Changing a minibinder against a DUF86 domain-containing protein

The target is a DUF86 domain-containing protein from Hadesarchaea archaeon.

Target sequence: MREYHEFSEALKRLELIHTLGPENLVKFRFVVDLGERSVEEAVRALFRMGQLALGGKEPPGDDQQLISLLRRRKILSSAQVRKMRSLLTFRKALLEAKSGEESISAREVYAAFEKLRKDLTELGRTLYGYLPFEMRER

Starting binder sequence: MTNKERAEELRELFEKGAKSGSVDIMLDMLKIYAKGKKISKKAFDKDELSKKFSPEEVEVMQRFLDILIEIYEERQRKANQ

Structure prediction before any mutation:
């Protein structure tokens, strides 16, 4: 399935940031830019997976309605709803983490990416389980 | 050449590779570095890369590899001080 493939490829790139650790983000700032793009790609793919999990009969009017419908259909828990809503503001979280002194900023940026990676991984696993079976083939 | 200057050249080379499939090879090099392992030129053999990539792409990947090895060696030198 294209959406899950795009999601998985984006998560593989976020794994690099996990592997590098905060010190190496100072040395290789271009990895932060790649990470931001990868989060954007993963979030877009995740939301498309959410639409597919609804079955396409109740098209949401926007991203917030999509998340509300996933909750109403009991596809997401209340905690997962909060995580998915926080993904809509990931750029603000990364911008705030990038402010301040360079070394302090690196630890905050790393922590932000780790939270995003963990939340995306959990939500992606949940939504993948609700996709039509034929769409889950690789 | 300082590690700051090396990192800037890596950024420039990485951006060149992002316009082609060669960026994935450079990511593999960074993963080896991040694991604290010595990066072998044999693992990224020029002849094998030339089968899949243009001469320009291979040159970018080789320069990236050379610089990353220099950064690794400086890290090892400082660890022994």
């Amino acid at each position: 399935m294209r959406e899950y493939h795009e999601f998985s490829e984006a998560l593989k790139r976020l794994e690099l940031i996990h592997t590098l650790g905060p010190e190496n983000l100072v040395k290789f700032r271009f990895v932060v830019d790649l990470g931001e793009r990868s989060v954007e790609e993963a979030v877009r793919a995740l939301f498309r997976m959410g639409q597919l999990a609804l079955g396409g009969k109740e098209p949401p009017g926007d991203d917030q309605q999509l998340i509300s419908l996933l909750r109403r259909r009991k596809i997401l828990s209340s905690a997962q709803v909060r995580k998915m809503r926080s993904l809509l503001t990931f750029r603000k979280a990364l911008l705030e983490a990038k402010s301040g002194e360079e070394s302090i900023s690196a630890r905050e940026v790393y922590a932000a990416f780790e939270k995003l990676r963990k939340d995306l991984t959990e939500l992606g696993r949940t939504l993948y389980g609700y996709l039509p079976f034929e769409m889950r083939e690789r | 050449m300082t590690n700051k200057e090396r990192a800037e050249e890596l950024r420039e080379l990485f951006e060149k590779g992002a316009k082609s499939g060669s960026v994935d090879i450079m990511l593999d090099m960074l993963k080896i570095y991040a694991k604290g392992k010595k990066i072998s030129k044999k693992a990224f053999d020029k002849d094998e890369l030339s089968k899949k990539f243009s001469p320009e792409e291979v040159e970018v990947m080789q320069r990236f590899l050379d610089i990353l090895i220099e950064i690794y060696e400086e890290r090892q030198r400082k660890a022994n001080q």

All structures and binding effects described here are computed rather than measured.

If the binder is given Ala7 to Arg, Ala18 to Leu and Leu27 to Ile, it is predicted to bind far worse. Of the original residues, only Leu27 sits firmly against the target, at Leu34. The variant cannot be placed reliably, so its contacts offer no explanation. The starting design remains the running best.

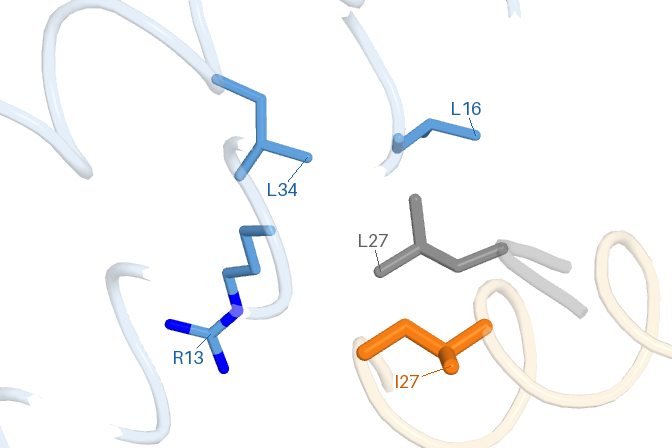
Leu27 to Ile, overlaid on the earlier pose, with the old side chain gray, the new one orange, and target Arg13, Leu16 and Leu34 blue. Throughout, dashed lines are the polar contacts of just the one model drawn; some don't hold up in repeat predictions, and the text doesn't count them.

After Tyr33 to Ile and Leu68 to Thr, the binder is computed to bind much more loosely. Both original residues touch target Phe28, and Tyr33 also hydrogen-bonds to target Lys27. No dependable pose emerges, but smaller side chains may leave the hydrophobic Phe28 ring poorly covered.

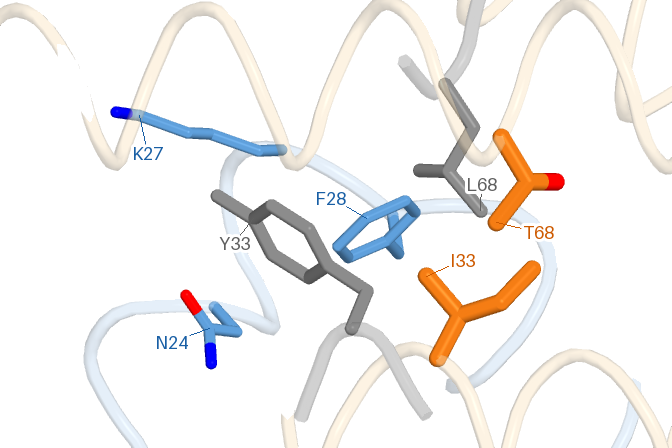
Tyr33 to Ile and Leu68 to Thr beside target Asn24, Lys27 and Phe28.

The variant with Lys16 to Glu, Lys41 to Gly and Lys51 to Ser is expected to bind far less tightly than the running best. None of these lysines steadily touches the target, so contacts do not explain why the pose becomes uncertain.

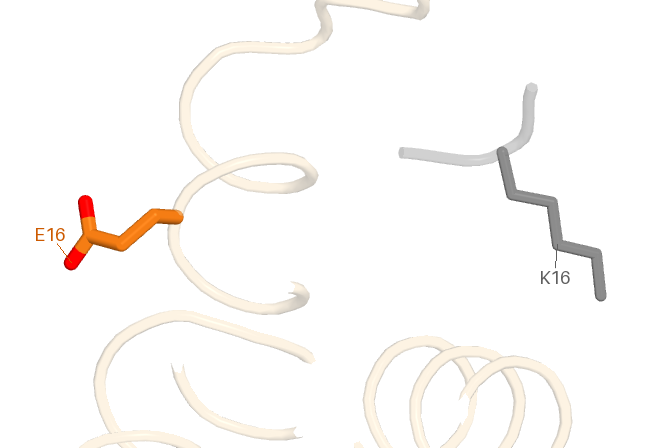
Lys16 to Glu, overlaid on the earlier pose, with no target residue close enough to draw.

Tyr33 to Phe with Phe64 to Tyr, versus the running best: predicted to be much weaker. One change removes the hydroxyl available to target Lys27, and the other adds a hydroxyl near hydrophobic target Phe30. Either could be costly, though the new geometry is unresolved.

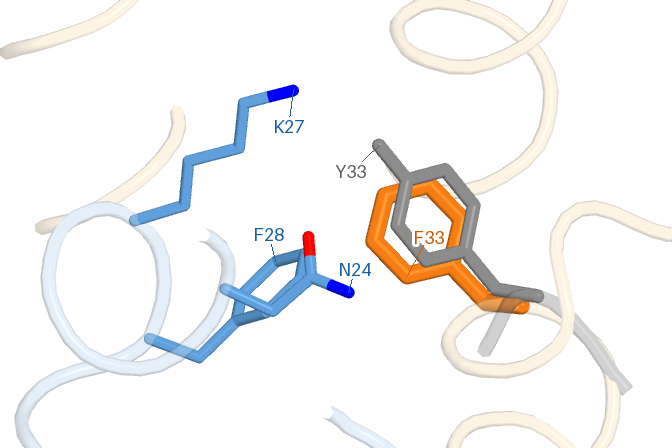
Tyr33 to Phe, overlaid on the earlier pose near target Asn24, Lys27 and Phe28.

Compared with the running best, the binder carrying Phe14 to Leu, Leu30 to Tyr and Ala34 to Leu shows a large loss of predicted affinity. Originally, Phe14 meets target Phe30 and Leu34, Leu30 meets target Leu16, Phe28 and Phe30, and Ala34 meets target Thr19 and Leu20. Crowding at positions 30 and 34 might explain why no clear pose survives.

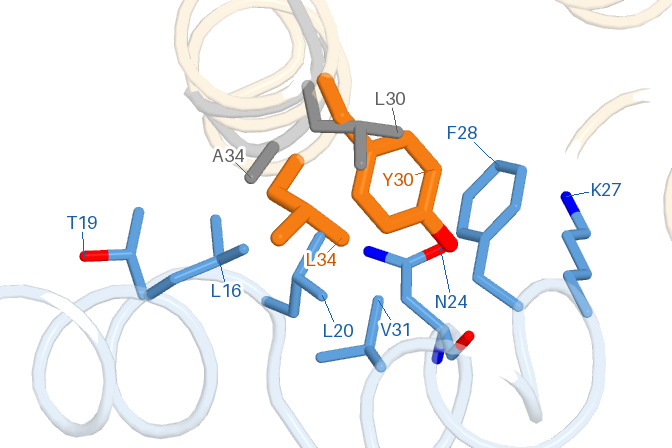
Leu30 to Tyr and Ala34 to Leu, overlaid on the earlier pose near target Leu16, Thr19, Leu20 and Phe28.

Together, Leu10 to Phe, Ile25 to Val and Ala34 to Ile are predicted to weaken binding greatly. Leu10 rests against target Phe28 and Phe30, while Ile25 has no steady contact. The placement becomes doubtful, perhaps because positions 10 and 34 lack room for larger groups.

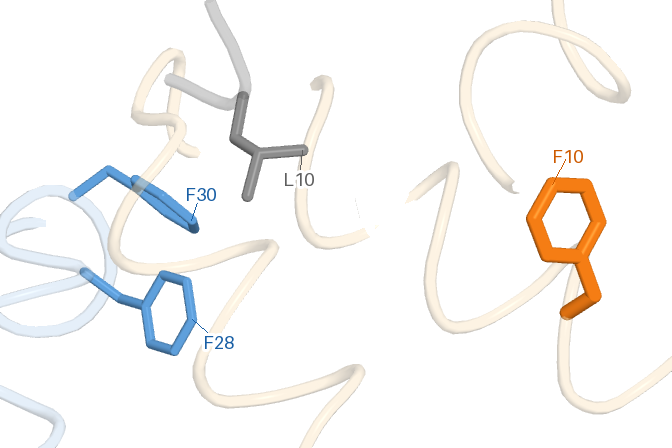
Leu10 to Phe, overlaid on the earlier pose near target Phe28 and Phe30.

Given Arg11 to Leu, Phe14 to Ile and Lys35 to Thr, the binder is expected to bind far worse. Arg11 and Phe14 both cover target Phe30, whereas Lys35 only grazes target Thr19. Shorter side chains may uncover that ring, although there is no trustworthy pose to check.

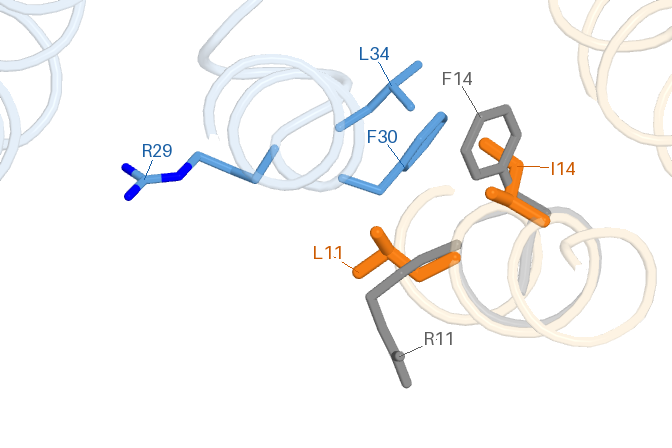
Phe14 to Ile and Arg11 to Leu, overlaid on the earlier pose near target Arg29, Phe30 and Leu34.

After Leu10 to Met and Leu30 to Gln, modelled binding is much looser. Both leucines contact target Phe28 and Phe30. The new arrangement is uncertain, but glutamine's polar amide plausibly suits this oily patch poorly.

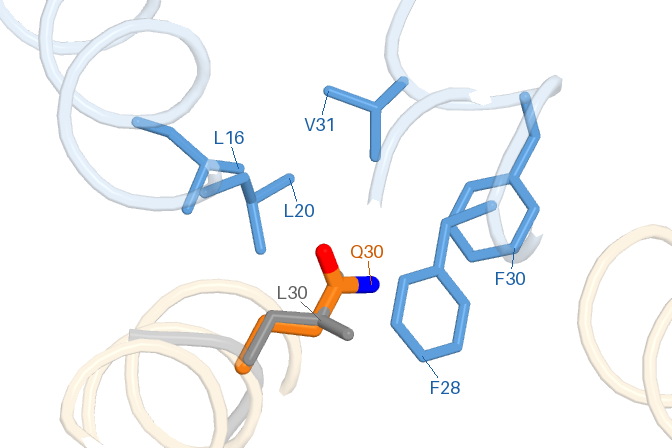
Leu30 to Gln, overlaid on the earlier pose near target Leu16, Phe28 and Phe30.

The design with Ala7 to Val, Arg11 to Ala and Tyr33 to Lys is expected to bind far less tightly than the running best. It gives up the long side chain against target Phe30 and the ring against target Phe28, which may be why it finds no settled position.

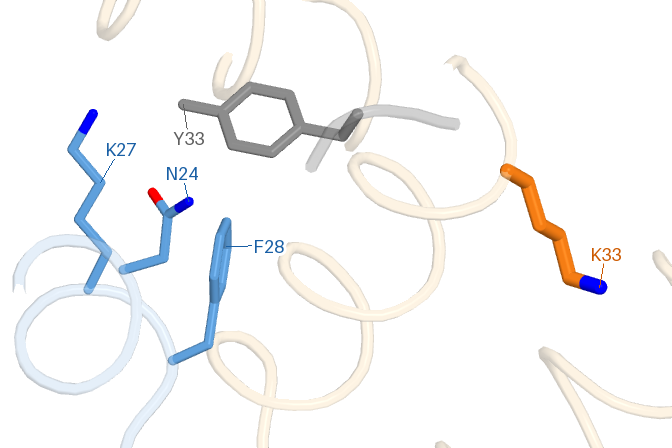
Tyr33 to Lys, overlaid on the earlier pose near target Asn24, Lys27 and Phe28.

Ala7 to Met with Arg11 to Trp, versus the running best: computed to be much weaker. Ala7 only brushes target Lys27 and Phe30. A rigid indole may not lie along Phe30 as flexible Arg11 does, though the variant's contacts cannot be assigned.

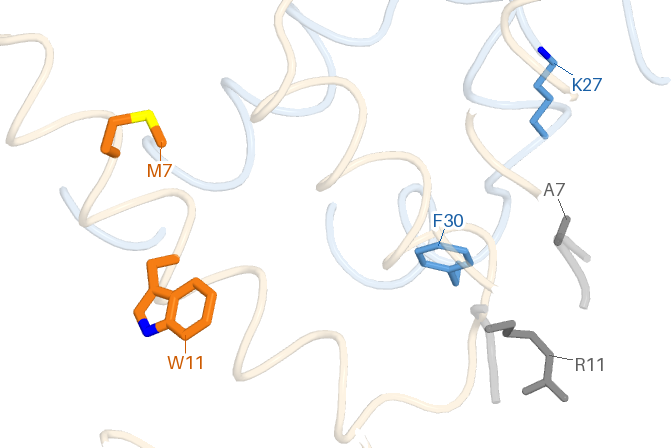
Ala7 to Met and Arg11 to Trp, overlaid on the earlier pose near target Lys27 and Phe30.

Compared with the running best, the binder carrying Asp28 to Leu, Leu30 to Ile and Gln62 to Met shows about the same predicted affinity. The pose shifts. Leu28 gains contact with target Leu16, Ile30 keeps target Phe28 but trades Leu16 and Phe30 for Leu20, and Met62 makes no steady contact.

Elsewhere, binder Phe14 reaches target Val31, but binder Ala34 loses its partners, and binder Glu15 and Asp24 approach the like charges of target Asp33 and Glu9. Gains and losses seem to cancel, and the starting design is kept.

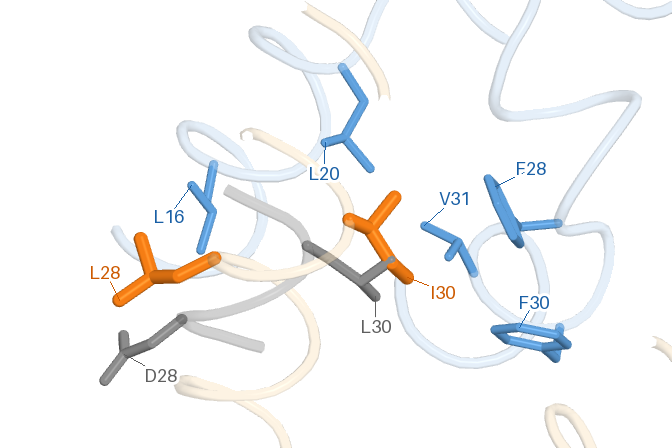
Leu30 to Ile and Asp28 to Leu beside target Leu16, Leu20, Phe28 and Phe30.

Together, Tyr33 to Leu, Ala34 to Leu and Leu68 to Met are predicted to weaken binding sharply. They alter the surface facing target Thr19, Leu20, Lys27 and Phe28, and no reliable complex results. All the replacements are hydrophobic, suggesting that oiliness alone is not enough.

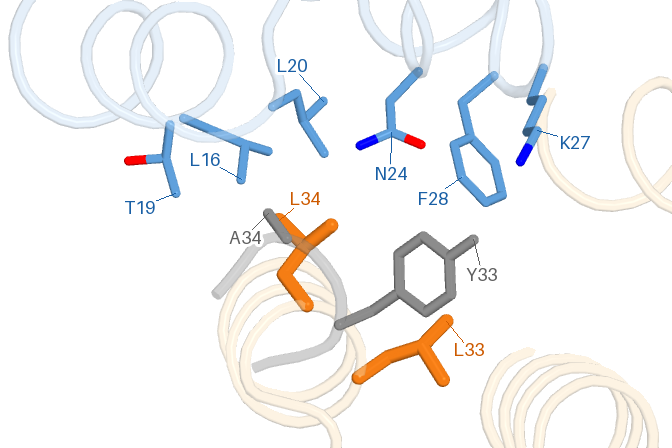
Ala34 to Leu and Tyr33 to Leu beside target Thr19, Leu20, Lys27 and Phe28.

If the binder receives Leu10 to Lys, Phe14 to Trp and Asp24 to Glu, it is expected to bind far worse. Asp24 has no steady partner here. A charge beside target Phe28 and Phe30, or a larger ring against target Phe30 and Leu34, could account for the unsettled pose.

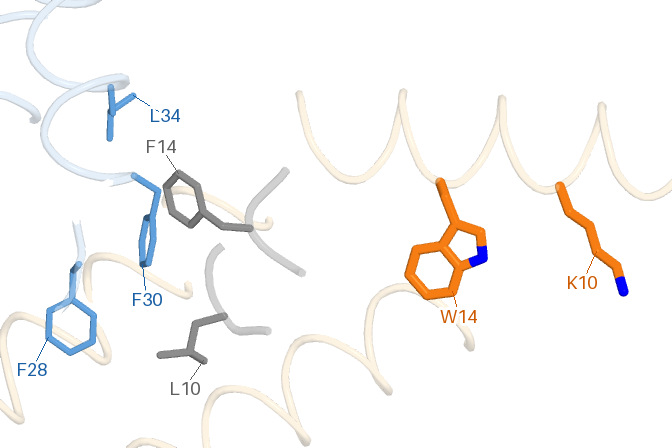
Phe14 to Trp and Leu10 to Lys, overlaid on the earlier pose near target Phe28, Phe30 and Leu34.

After Ala7 to Arg and Gly17 to Leu, the binder is predicted to bind more tightly. Where alanine hardly reached, Arg7 lies along target Lys27 and Phe28 and hydrogen-bonds to the Lys27 backbone. Leu17 has no steady target contact, but replacing glycine may stabilize the first helix.

Binder Asp24 also gains a salt bridge to target Arg13, binder Leu27 takes over target Leu16 from Leu30, and binder Ala34 loses target Thr19. Both changes carry forward in the new running best.

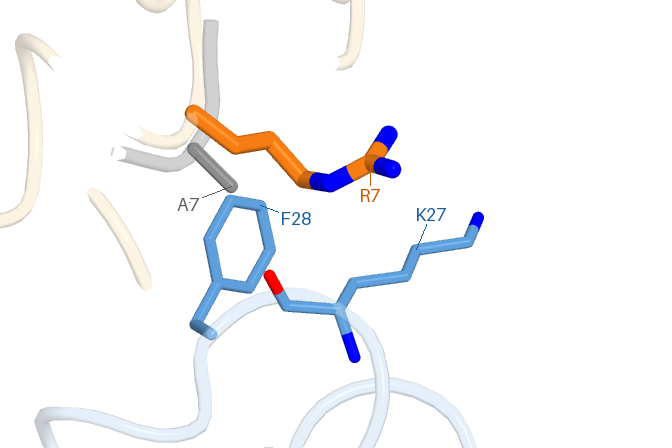
Ala7 to Arg beside target Lys27 and Phe28.

The variant with Arg7 to Tyr, Leu10 to Val and Tyr33 to Trp is expected to bind far less tightly than the running best. Each position keeps its neighbours, Trp33 adds target Asn24, and binder Leu30 and Ala34 regain target Leu16 and Thr19. However, the backbone hydrogen bond disappears, binder Phe14 loses target Leu34, and binder Phe64 loses target Phe30. These losses may outweigh the gains.

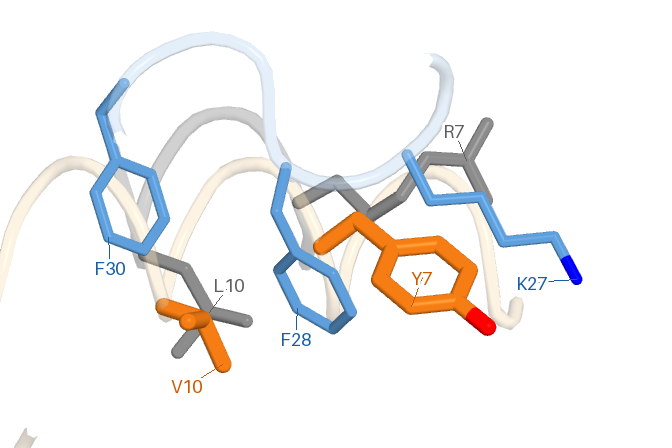
Arg7 to Tyr and Leu10 to Val beside target Lys27, Phe28 and Phe30.

Glu15 to Tyr, Ala18 to Leu and Leu27 to Ile, versus the running best: predicted to be stronger. Glu15 sits near the like charge of target Asp33, whereas Tyr15 hydrogen-bonds to it and leans on target Phe30. Leu18 reaches target Leu34 and Arg37, which alanine only skimmed, and its backbone hydrogen-bonds to Arg37. Ile27 retains target Arg13, Leu16 and Leu34, while binder Leu30 and Ala34 recover target Leu16 and Thr19.

All three changes carry forward. Arg7, Leu18 and Ile27 fared badly together in the first design, so their value apparently depends on Tyr15, Leu17 or both.

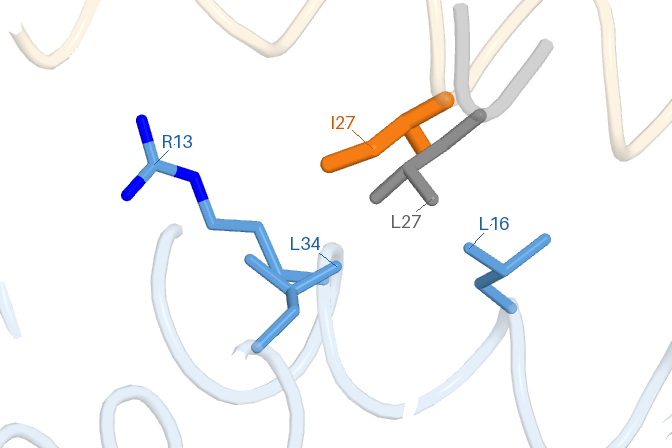
Leu27 to Ile beside target Arg13, Leu16 and Leu34.

Compared with the running best, the binder carrying Arg7 to Tyr and Arg11 to Tyr shows a large loss of modelled affinity. The tyrosines keep the arginines' partners, and binder Leu30 gains target Phe30. Yet binder Tyr15 no longer nestles against target Phe30 and Asp33, and Leu18 leaves target Leu34. The rigid rings may disturb the fit further along the helix.

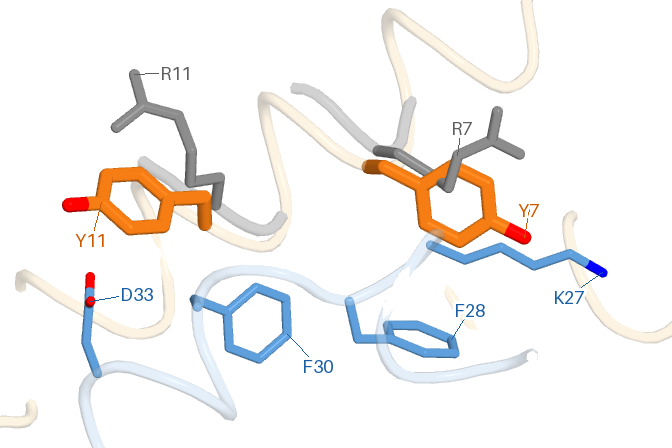
Arg7 to Tyr and Arg11 to Tyr beside target Lys27, Phe28, Phe30 and Asp33.

Together, Arg11 to Leu and Leu30 to Tyr are predicted to weaken binding greatly. The pose is unreliable, but leucine may cover target Phe30 less well, and tyrosine may crowd target Leu16 and Phe28.

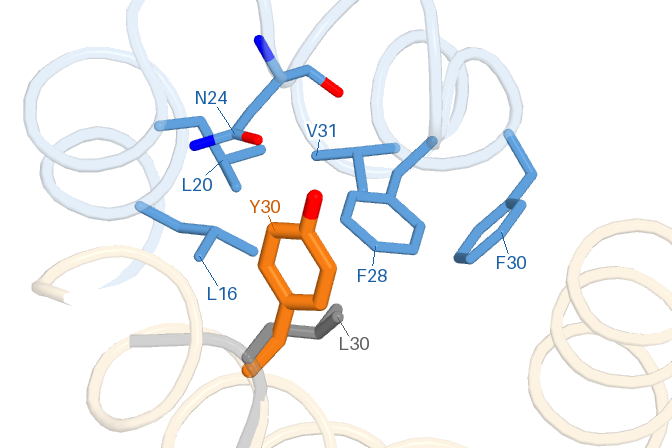
Leu30 to Tyr, overlaid on the earlier pose near target Leu16, Leu20, Phe28 and Phe30.

The overall best design combines Ala7 to Arg, Glu15 to Tyr, Gly17 to Leu, Ala18 to Leu and Leu27 to Ile. It is predicted to bind far better than the start, with a confidently modelled interface.

Final binder sequence: MTNKERREELRELFYKLLKSGSVDIMIDMLKIYAKGKKISKKAFDKDELSKKFSPEEVEVMQRFLDILIEIYEERQRKANQ

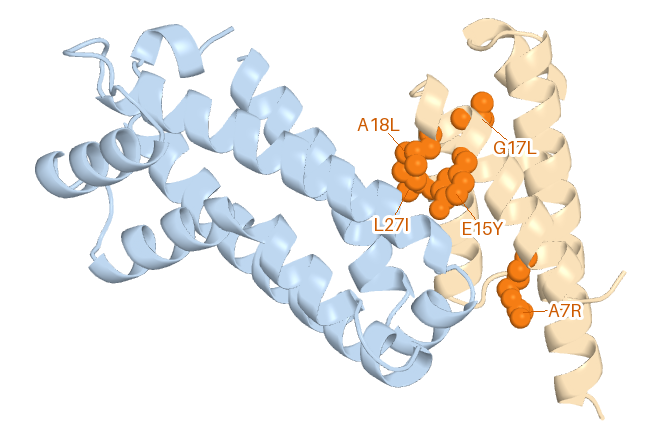
The final complex, with the target pale blue, the binder pale orange and the changed side chains as orange spheres.

The predictions favor a close hydrophobic fit around target Phe28 and Phe30, supplied by binder Leu10, Phe14, Leu30, Tyr33, Leu68 and the long side chain of Arg11. Beside this core, they favor aliphatic residues at binder positions 18 and 27 against target Leu34, and a small Ala34 against target Thr19 and Leu20. At the edges, they favor Arg7 along target Lys27, Asp24 opposite target Arg13, and a neutral hydrogen-bond donor, Tyr15, at target Asp33.

Because changes always come in groups, these individual preferences are inferences. With that caution, the predictions argue against polar or charged groups at binder positions 10 and 30, extra bulk at 30 and 34, an acid facing target Asp33, and replacing binder Arg11, Phe14 or Tyr33.